Side-chain edits in a minibinder directed at a MerR regulator

The target is a DNA-binding transcriptional regulator of the MerR family from Psychromicrobium, and the sequence used may be only one domain of it.

Target sequence: MSTGIQPNSAAAAGPRTLSISDVSATTGLSQDTLRWYEREGMFPQIARGGDRRRKYDETDLARIMMLVKLRRTGMSVHDMQRFVQLLAGGRETHQERMTLLLEHRIKVLAQLKQVQDDLETVDLKISHYETLIALDQDCLDPTESKES

Starting binder, 63 residues: DDELLEIYFLVMMEFFDQGGGSGDDDDSEEQDDRILDFAYRTLRRRYPPSTVAAVMAYIRRRR

Modelled complex:
């Protein structure tokens, strides 16, 4: 349902471009980082205007925002660079991009399990102290001093 | 390898976050010297000398 409409509805008054300063404010990345990520293949290459300044369109910004989020999930630099290379292929690489993300999903699920296990550990310790407080006992837990 | 690439990205992110870059598309030899000095000082505090040497070589190859 989003085919063919996005540029017009997003642009409202014709083609709109953003400066690197605008993208920096939106992403929270420094301008130096934005330039360096583009150079290193972490972001797609950005078109330059007649003044030789980068001109980001709505598609560029959406892609950069998505790539920032992907990096935050722990995707490796190598996989990020591969994903960016695939973006240039358009719909012809959709399947390959999905496969890369499915592989990364396995890693993200492992992170989720680790966090869930950590929470269980914290909850058990909280329960232990709730019991001590209810019994008005001092620290008699044998695991506090010797079992770590 | 992927571990060295991750360390490279970490140190370069710190360099740029501290305002070490000198502006739009600056790739002067002076900036390269600032990058190498910053990277060495930062890495030597955190990593063994063999890792520092490997990452510094990686930085030089990419500059």
């Amino acid at each position: 349902m989003s085919t063919g409409i996005q540029p017009n509805s997003a642009a409202a008054a014709g083609p709109r471009t953003l400066s690197i300063s605008d993208v920096s404010a939106t992403t929270g990345l420094s301008q130096d980082t934005l330039r360096w990520y583009e150079r290193e293949g972490m972001f797609p290459q950005i078109a330059r205007g007649g003044d030789r300044r980068r001109k980001y369109d709505e598609t560029d910004l959406a892609r950069i925002m998505m790539l920032v989020k992907l990096r935050r999930t722990g995707m490796s630099v190598h996989d990020m660079q591969r994903f960016v290379q695939l973006l240039a292929g358009g719909r012809e690489t959709h399947q390959e991009r999905m496969t890369l993300l499915l592989e990364h999903r396995i890693k993200v699920l492992a992170q989720l399990k680790q966090v869930q296990d950590d929470l269980e550990t914290v909850d058990l310790k909280i329960s232990h102290y709730e019991t001590l407080i209810a019994l008005d006992q001092d620290c008699l837990d044998p695991t506090e001093s010797k079992e770590s | 390898d992927d571990e060295l690439l991750e360390i490279y990205f970490l140190v370069m992110m710190e360099f740029f976050d501290q305002g070490g870059g000198s502006g739009d598309d600056d790739d002067s030899e002076e900036q390269d010297d600032r990058i190498l000095d910053f990277a060495y000082r930062t890495l030597r505090r955190r990593y063994p000398p063999s890792t520092v040497a490997a990452v510094m070589a990686y930085i030089r190859r990419r500059r």

The site is mostly helical. On the target it comprises Asp32, Thr33, Arg35, Trp36, Tyr37, Arg39, Glu40, Arg71, Val77, His78, Asp79 and Gln81 in helices, and Leu29, Ser30, Met42 and Ser76 in loops. All structures and effects on binding described here are computed, not measured. Each candidate is compared with its parent, the best design so far, beginning with the starting binder. Edits always refer to binder residues.

Candidate 1. Phe9Met + Gly21Tyr. Phe9, in the first helix, sits against target Trp36, Tyr37, Glu40, Met42 and Val77, while loop residue Gly21 grazes target Asp32. The prediction is a loss in affinity. The complex has no reliable model, but flexible methionine may fill this largely hydrophobic pocket less well than a ring.

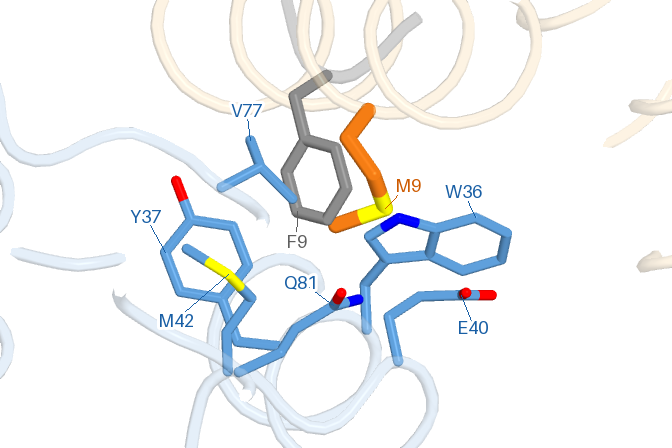
Phe9Met beside target Trp36, Tyr37, Met42 and Val77, with the old side chain gray, the new one orange and target residues blue. Only one of the repeated predictions is pictured each time, with dashes for its possible hydrogen bonds; the text counts only contacts that most of the models share.

Candidate 2. Glu6Arg + Arg63Gln. Glu6, in the first helix, forms a salt bridge with target Arg71, touches Val77 and hydrogen-bonds to its backbone. Terminal Arg63 has no steady contact. Given these edits, the binder is predicted to bind much worse. Its placement is uncertain, and the reversed charge at position 6 probably repels Arg71.

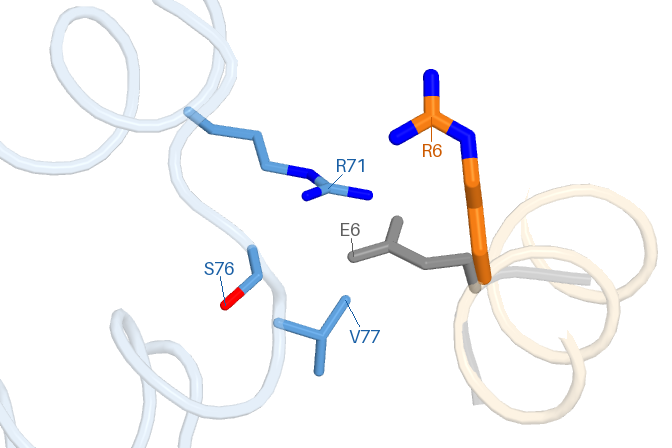
Glu6Arg, overlaid on the parent's pose, with target Arg71, Ser76 and Val77.

Candidate 3. Leu5Tyr + Phe16Leu + Gly23Leu. In the first helix, Leu5 rests on target Val77 and Phe16 on Asp32 and Trp36. The backbone of loop residue Gly23 hydrogen-bonds to target Arg35. This binder greatly underperforms the parent in prediction. With no dependable pose, removal of the ring at 16 and added bulk at 5 or 23 all remain possible causes.

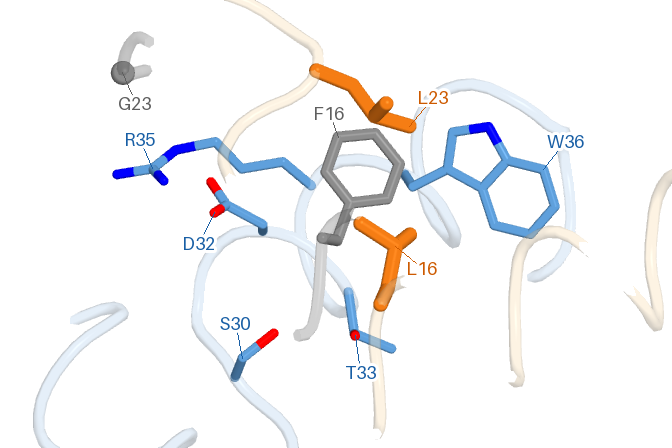
Phe16Leu + Gly23Leu near target Asp32, Arg35 and Trp36.

Candidate 4. Phe9Leu + Phe16His. Both phenylalanines contact target Trp36, with Phe9 also reaching Tyr37, Met42 and Val77. The predicted complex is far looser than the parent's. Its geometry is unresolved, but smaller leucine and more polar histidine plausibly cover this hydrophobic surface poorly.

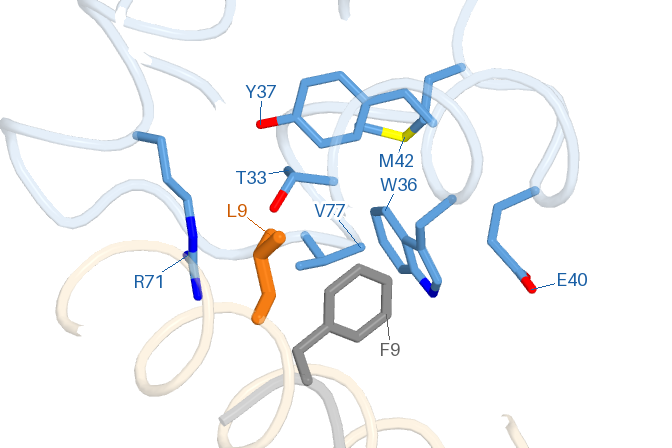
Phe9Leu among target Trp36, Tyr37, Met42 and Val77.

Candidate 5. Tyr8Val + Arg62Ser. Tyr8 lies against target Trp36 and hydrogen-bonds to Glu40, which also forms a salt bridge with binder Arg62 in the third helix. The pair is predicted to be roughly binding-neutral. Val8 only brushes Trp36, while Ser62 settles against it. The polar bonds to Glu40 thus appear dispensable, unless the new contact compensates. The edits are not kept.

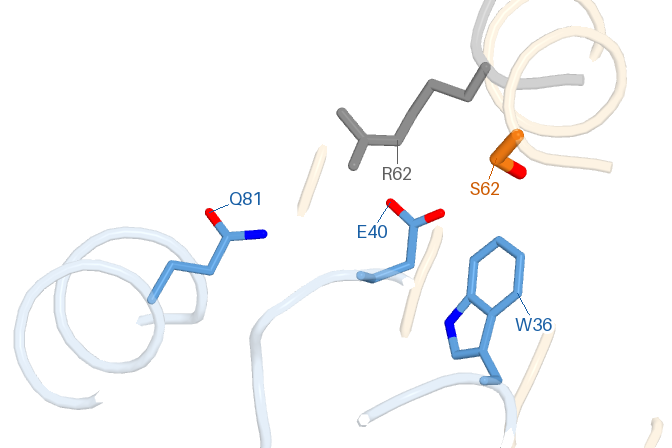
Arg62Ser with target Trp36, Glu40 and Gln81.

Candidate 6. Glu6Asp + Asp17His. Glu6 pairs with target Arg71, and Asp17, in the first helix, lightly touches target Ser30 and Thr33. A loss in affinity is computed, without a trustworthy pose. Aspartate preserves the charge at 6, so the cost may come from histidine at 17 or from the shorter reach in this particular parent.

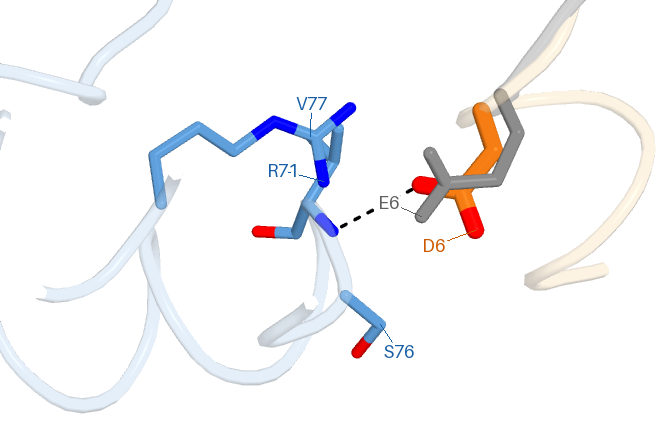
Glu6Asp with target Arg71, Ser76 and Val77.

Candidate 7. Phe9Gln + Asp25Glu. Phe9 occupies the target pocket between Trp36 and Val77, and loop residue Asp25 forms salt bridges with target Arg48 and Arg54. The binder is expected to bind much worse. No clear arrangement emerges. Since position 25 keeps its charge, a polar amide in the hydrophobic pocket is the likelier cause.

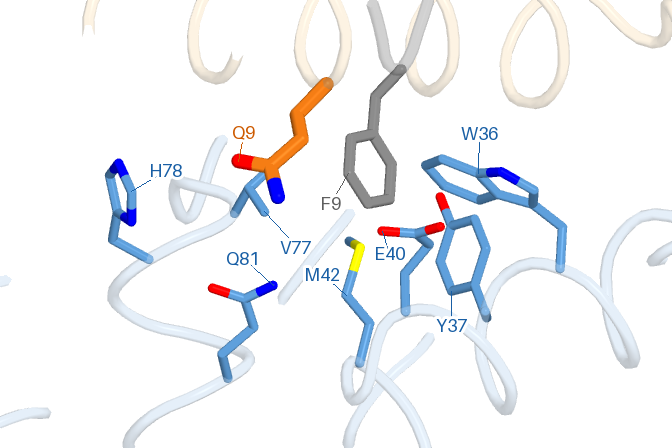
Phe9Gln among target Trp36, Tyr37, Met42 and Val77.

Candidate 8. Leu5Met + Tyr8Leu. Leu5 contacts target Val77, and Tyr8 contacts Trp36 and Glu40. In prediction this binder performs about like the parent, which is retained. Met5 skims target Val77 and Gln81, and Leu8 skims Trp36. Lighter contact at little cost suggests that both positions are peripheral in the starting design.

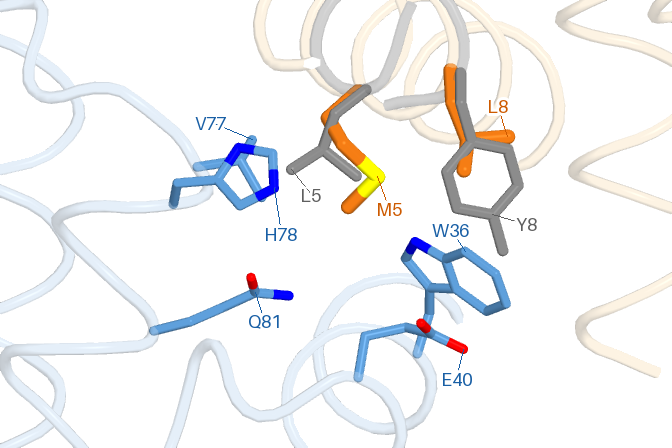
Leu5Met + Tyr8Leu near target Trp36, Glu40, Val77 and Gln81.

Candidate 9. Phe9Tyr + Gly23Trp. Phe9 lies against target Tyr37, Met42 and their neighbors, while Gly23 bonds through its backbone to target Arg35. The complex is predicted to be much looser, and it cannot be modelled with confidence. The pocket may not accept an added hydroxyl, or the loop may lack room for an indole.

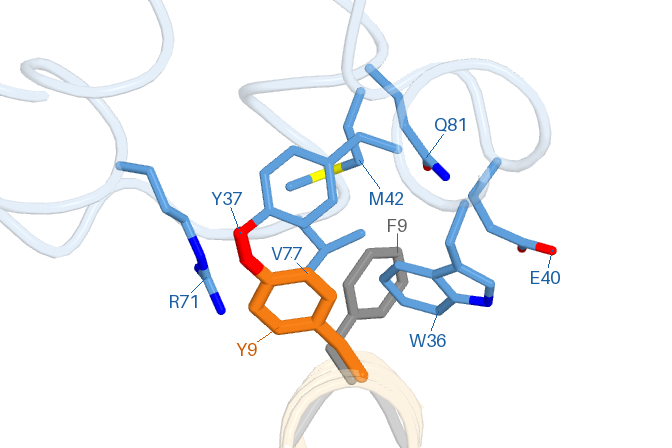
Phe9Tyr among target Trp36, Tyr37, Glu40, Met42 and Val77.

Candidate 10. Glu6Phe + Phe16Met. Glu6 engages target Arg71 and the Val77 backbone, and Phe16 covers target Asp32 and Trp36. These edits strongly hinder predicted binding and leave the pose undefined. Phenylalanine cannot replace the carboxylate's polar bonds, and losing the ring at 16 may add to the cost.

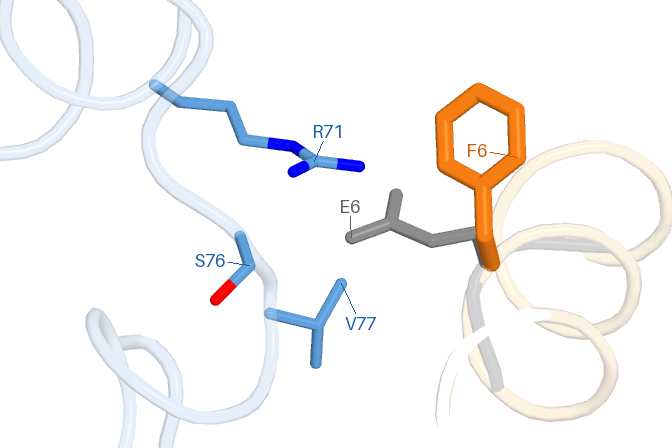
Glu6Phe, overlaid on the parent's pose, with target Arg71, Ser76 and Val77.

Candidate 11. Phe9Ile + Asp25Asn. Phe9 fills the pocket beside target Trp36, and Asp25 pairs with target Arg48 and Arg54. The calculation gives a large loss in predicted affinity and no credible placement. Branched isoleucine may fit the pocket poorly, while neutral asparagine gives up the charge pairing.

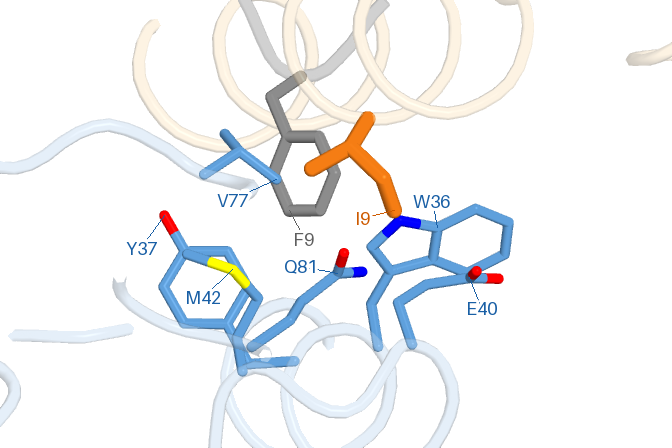
Phe9Ile among target Trp36, Tyr37, Met42 and Val77.

Candidate 12. Glu6Gln + Arg62Phe. The original residues form salt bridges with target Arg71 and Glu40, respectively. With these edits the binder is expected to bind far worse, and its position is uncertain. Arg62 was replaced without evident cost in candidate 5, which points to the lost charge at 6, although a bulky ring at 62 could also interfere.

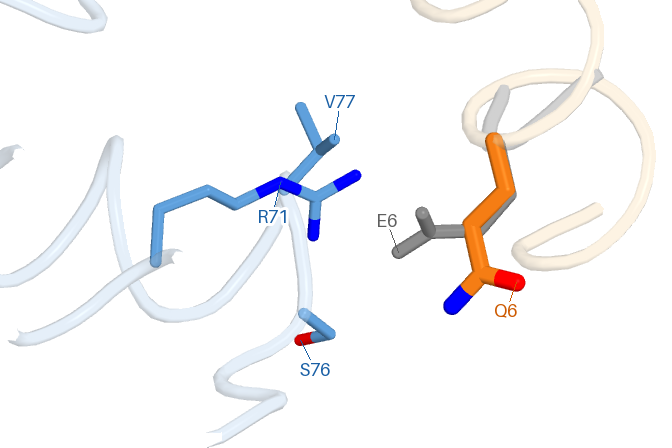
Glu6Gln, overlaid on the parent's pose, with target Arg71, Ser76 and Val77.

Candidate 13. Leu5Glu + Gly23Ala. Leu5 rests on target Val77, and the Gly23 backbone bonds to target Arg35. This binder far outperforms the parent in prediction and replaces it. Glu5 still touches Val77, while Ala23 nestles against target Asp32, Arg35 and Trp36 and makes a backbone hydrogen bond to Asp32. Binder Asp17 gains a hydrogen bond to target Ser30, and binder Asp26 pairs with target Arg39, though near the like-charged Glu40. Binder Tyr8 loses its bond to Glu40, and Phe9 its contact with Tyr37. A methyl group may seat the loop where larger groups cannot, but Glu5 could share the credit.

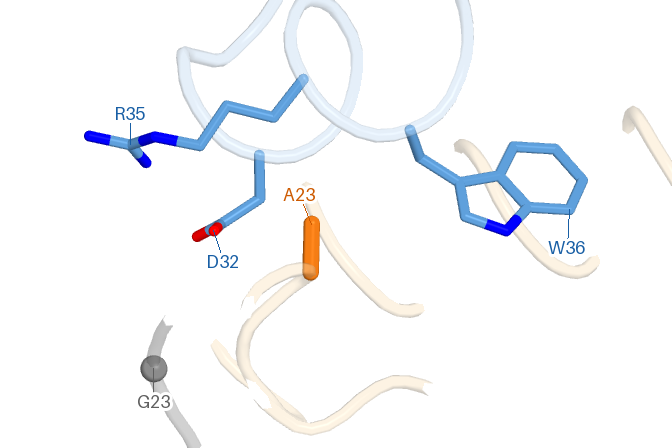
Gly23Ala with target Asp32, Arg35 and Trp36, the earlier binder overlaid on this candidate's pose.

Candidate 14. Glu5Met + Tyr8Leu + Asp27Pro. Glu5 touches target Val77, Tyr8 touches Trp36, and loop residue Asp27 forms a salt bridge with Arg39. The modelled complex is far looser than the parent's. Met5 and Leu8 keep those contacts, but Pro27 has no steady partner. Binder Ala23 leaves target Asp32 and Asp17 loses Ser30, while Phe9 regains Tyr37 and Asp25 pairs with Arg35. Met5 and Leu8 were tolerated in candidate 8, so proline may be displacing the loop, though the parent now differs.

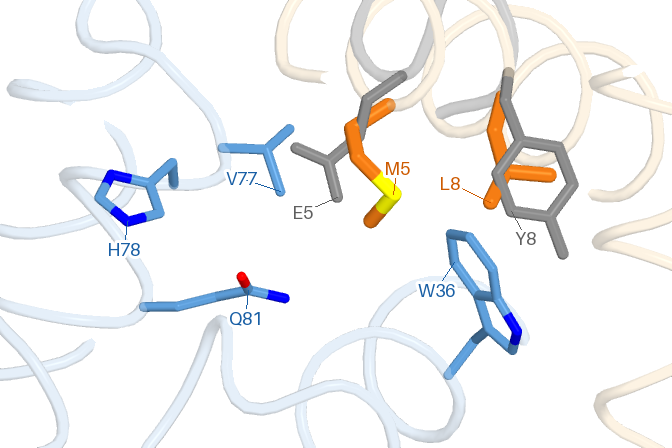
Glu5Met + Tyr8Leu near target Trp36, Val77 and Gln81.

Candidate 15. Glu6Gln + Ala23Arg. Glu6 engages target Arg71, Ser76 and Val77, and Ala23 fits against target Asp32, Arg35 and Trp36. The pair severely hinders predicted binding, with no reliable structure. Glutamine again removes the salt bridge, and arginine probably crowds the loop contact while bringing positive charge near Arg35.

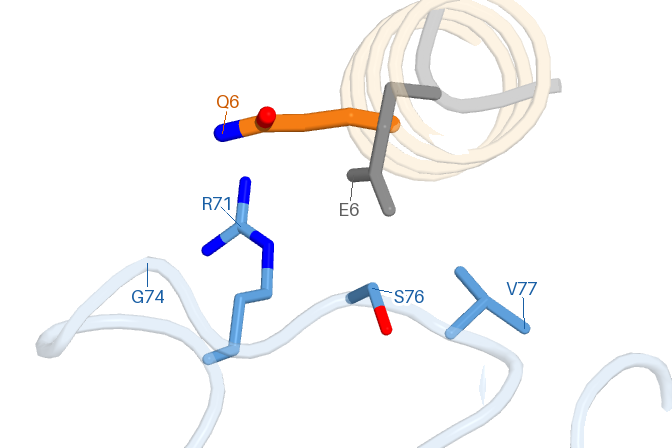
Glu6Gln with target Arg71, Ser76 and Val77.

Candidate 16. Met13Glu + Ala23Gly. Met13, in the first helix, contacts target Thr33, and Ala23 holds against target Asp32, Arg35 and Trp36. The predicted result is a loss in affinity. Glu13 hydrogen-bonds to target Tyr37 and pairs with Arg71, and the binder's Phe16 backbone bonds to Ser30. However, Gly23 only grazes Asp32 and Arg35, and binder Asp17 loses Ser30. The weaker loop contact may outweigh the new bonds, or a charge at 13 may be costly to bury.

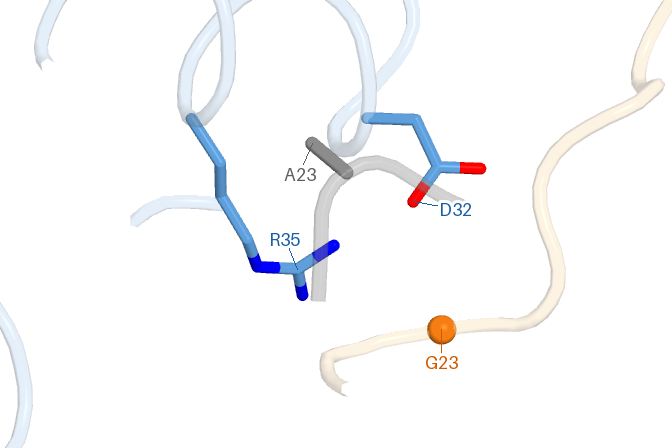
Ala23Gly with target Asp32 and Arg35, the parent overlaid on this candidate's pose.

Candidate 17. Met13Gln + Val55Ala. Met13 rests on target Thr33, while Val55, in the third helix, has no steady contact. The binder is predicted to bind better, and it becomes the parent. Gln13 stays against Thr33, adds a backbone hydrogen bond with it, and bonds to target Tyr37. The binder's Phe16 backbone and Asp17 gain bonds to target Ser30, and Asp17 also to Thr33. A neutral amide seems to suit these hydroxyl-bearing residues. Ala55 remains out of contact, though an indirect effect is possible.

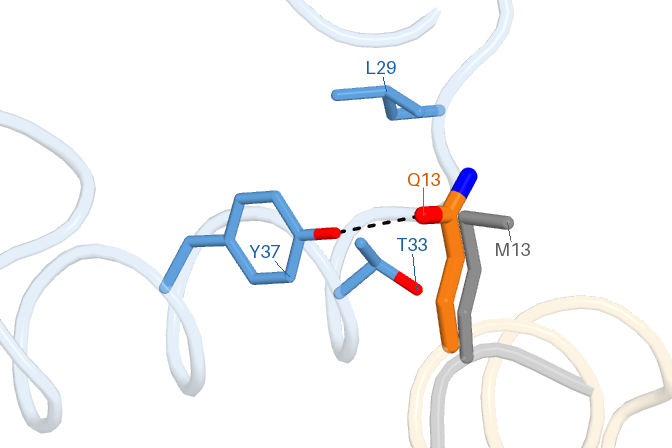
Met13Gln with target Leu29, Thr33 and Tyr37.

Candidate 18. Asp2Glu + Glu6Asp + Leu10Asp. Asp2 and Leu10, both in the first helix, have no steady contact, while Glu6 engages target Arg71, Ser76 and Val77. This binder is predicted to outperform the parent and is carried forward. Glu2 hydrogen-bonds to Ser76, despite lying near the target's like-charged Asp79. Asp6 preserves the glutamate's contacts and adds a backbone bond with Arg71, which also pairs with Asp10. Binder Phe9 regains Tyr37, and Ala23 loses Arg35. Acids a helical turn apart plausibly hold Arg71 better than a lone one. Glu6Asp also appeared in candidate 6, so its effect evidently cannot be judged apart from its companions.

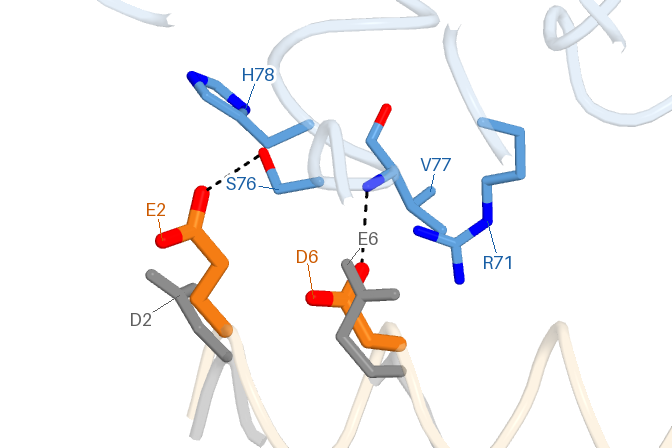
Asp2Glu + Glu6Asp with target Arg71, Ser76, Val77 and His78.

Candidate 19. Tyr8His + Asp24Glu. Tyr8 lies against target Trp36, and loop residue Asp24 lightly touches target Arg35. The predicted complex is much looser than the parent's. His8 only skims Trp36, whereas Glu24 forms a salt bridge with Arg35 and binder Asp26 no longer lies near target Glu40. These contacts do not explain so large a loss, since reduced contact at 8 was tolerated in the starting design.

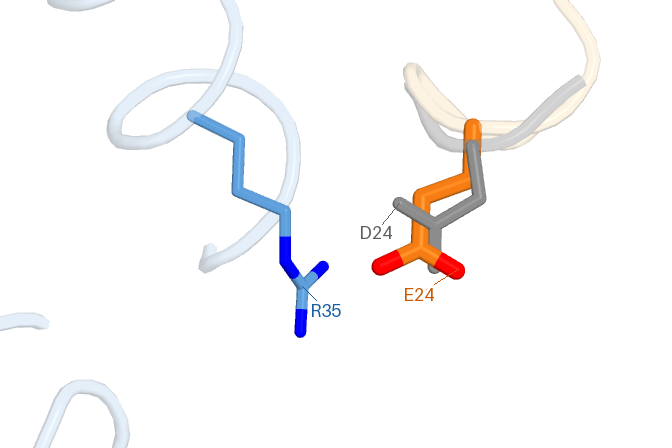
Asp24Glu with target Arg35.

The best design is candidate 18, whose interface is modelled with confidence and whose predicted binding is far better than that of the starting binder. It carries Asp2Glu + Leu5Glu + Glu6Asp + Leu10Asp + Met13Gln + Gly23Ala + Val55Ala.

Final sequence: DEELEDIYFDVMQEFFDQGGGSADDDDSEEQDDRILDFAYRTLRRRYPPSTVAAAMAYIRRRR

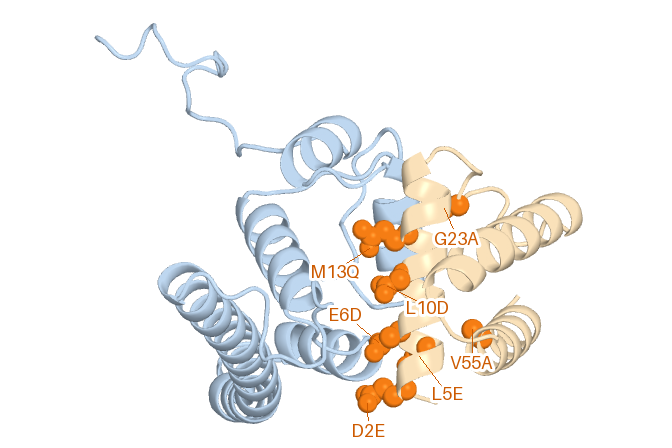
The final complex, with the target pale blue, the binder pale orange and side chains that differ from the start as orange spheres.

The predictions favor a binder whose first helix presents a hydrophobic center with polar groups on either side, although no edit was tested alone. At the center, binder Phe9 fills the pocket formed by target Trp36, Tyr37, Met42 and Val77, and Tyr8, Met12 and Phe16 help cover Trp36. Toward the helix's start, they favor acids at binder positions 6 and 10 facing target Arg71, with Glu2 reaching Ser76 and Glu5 beside Val77. Toward its end, they favor Gln13 and Asp17 as hydrogen-bonding partners for target Ser30, Thr33 and Tyr37. In the binder's loop, the preferred arrangement has small Ala23 against target Asp32 and Trp36, and acidic Asp26 near Arg39.

The predictions argue against replacing binder Phe9 or Phe16, removing or reversing the charge at 6, and placing a bulky residue at 23. More tentatively, they disfavor histidine at 8 or 17 and proline at 27. A new salt bridge is no guarantee of better predicted binding, and polar bonds to target Glu40 seem a lower priority than the fit around Trp36 and the pairing with Arg71.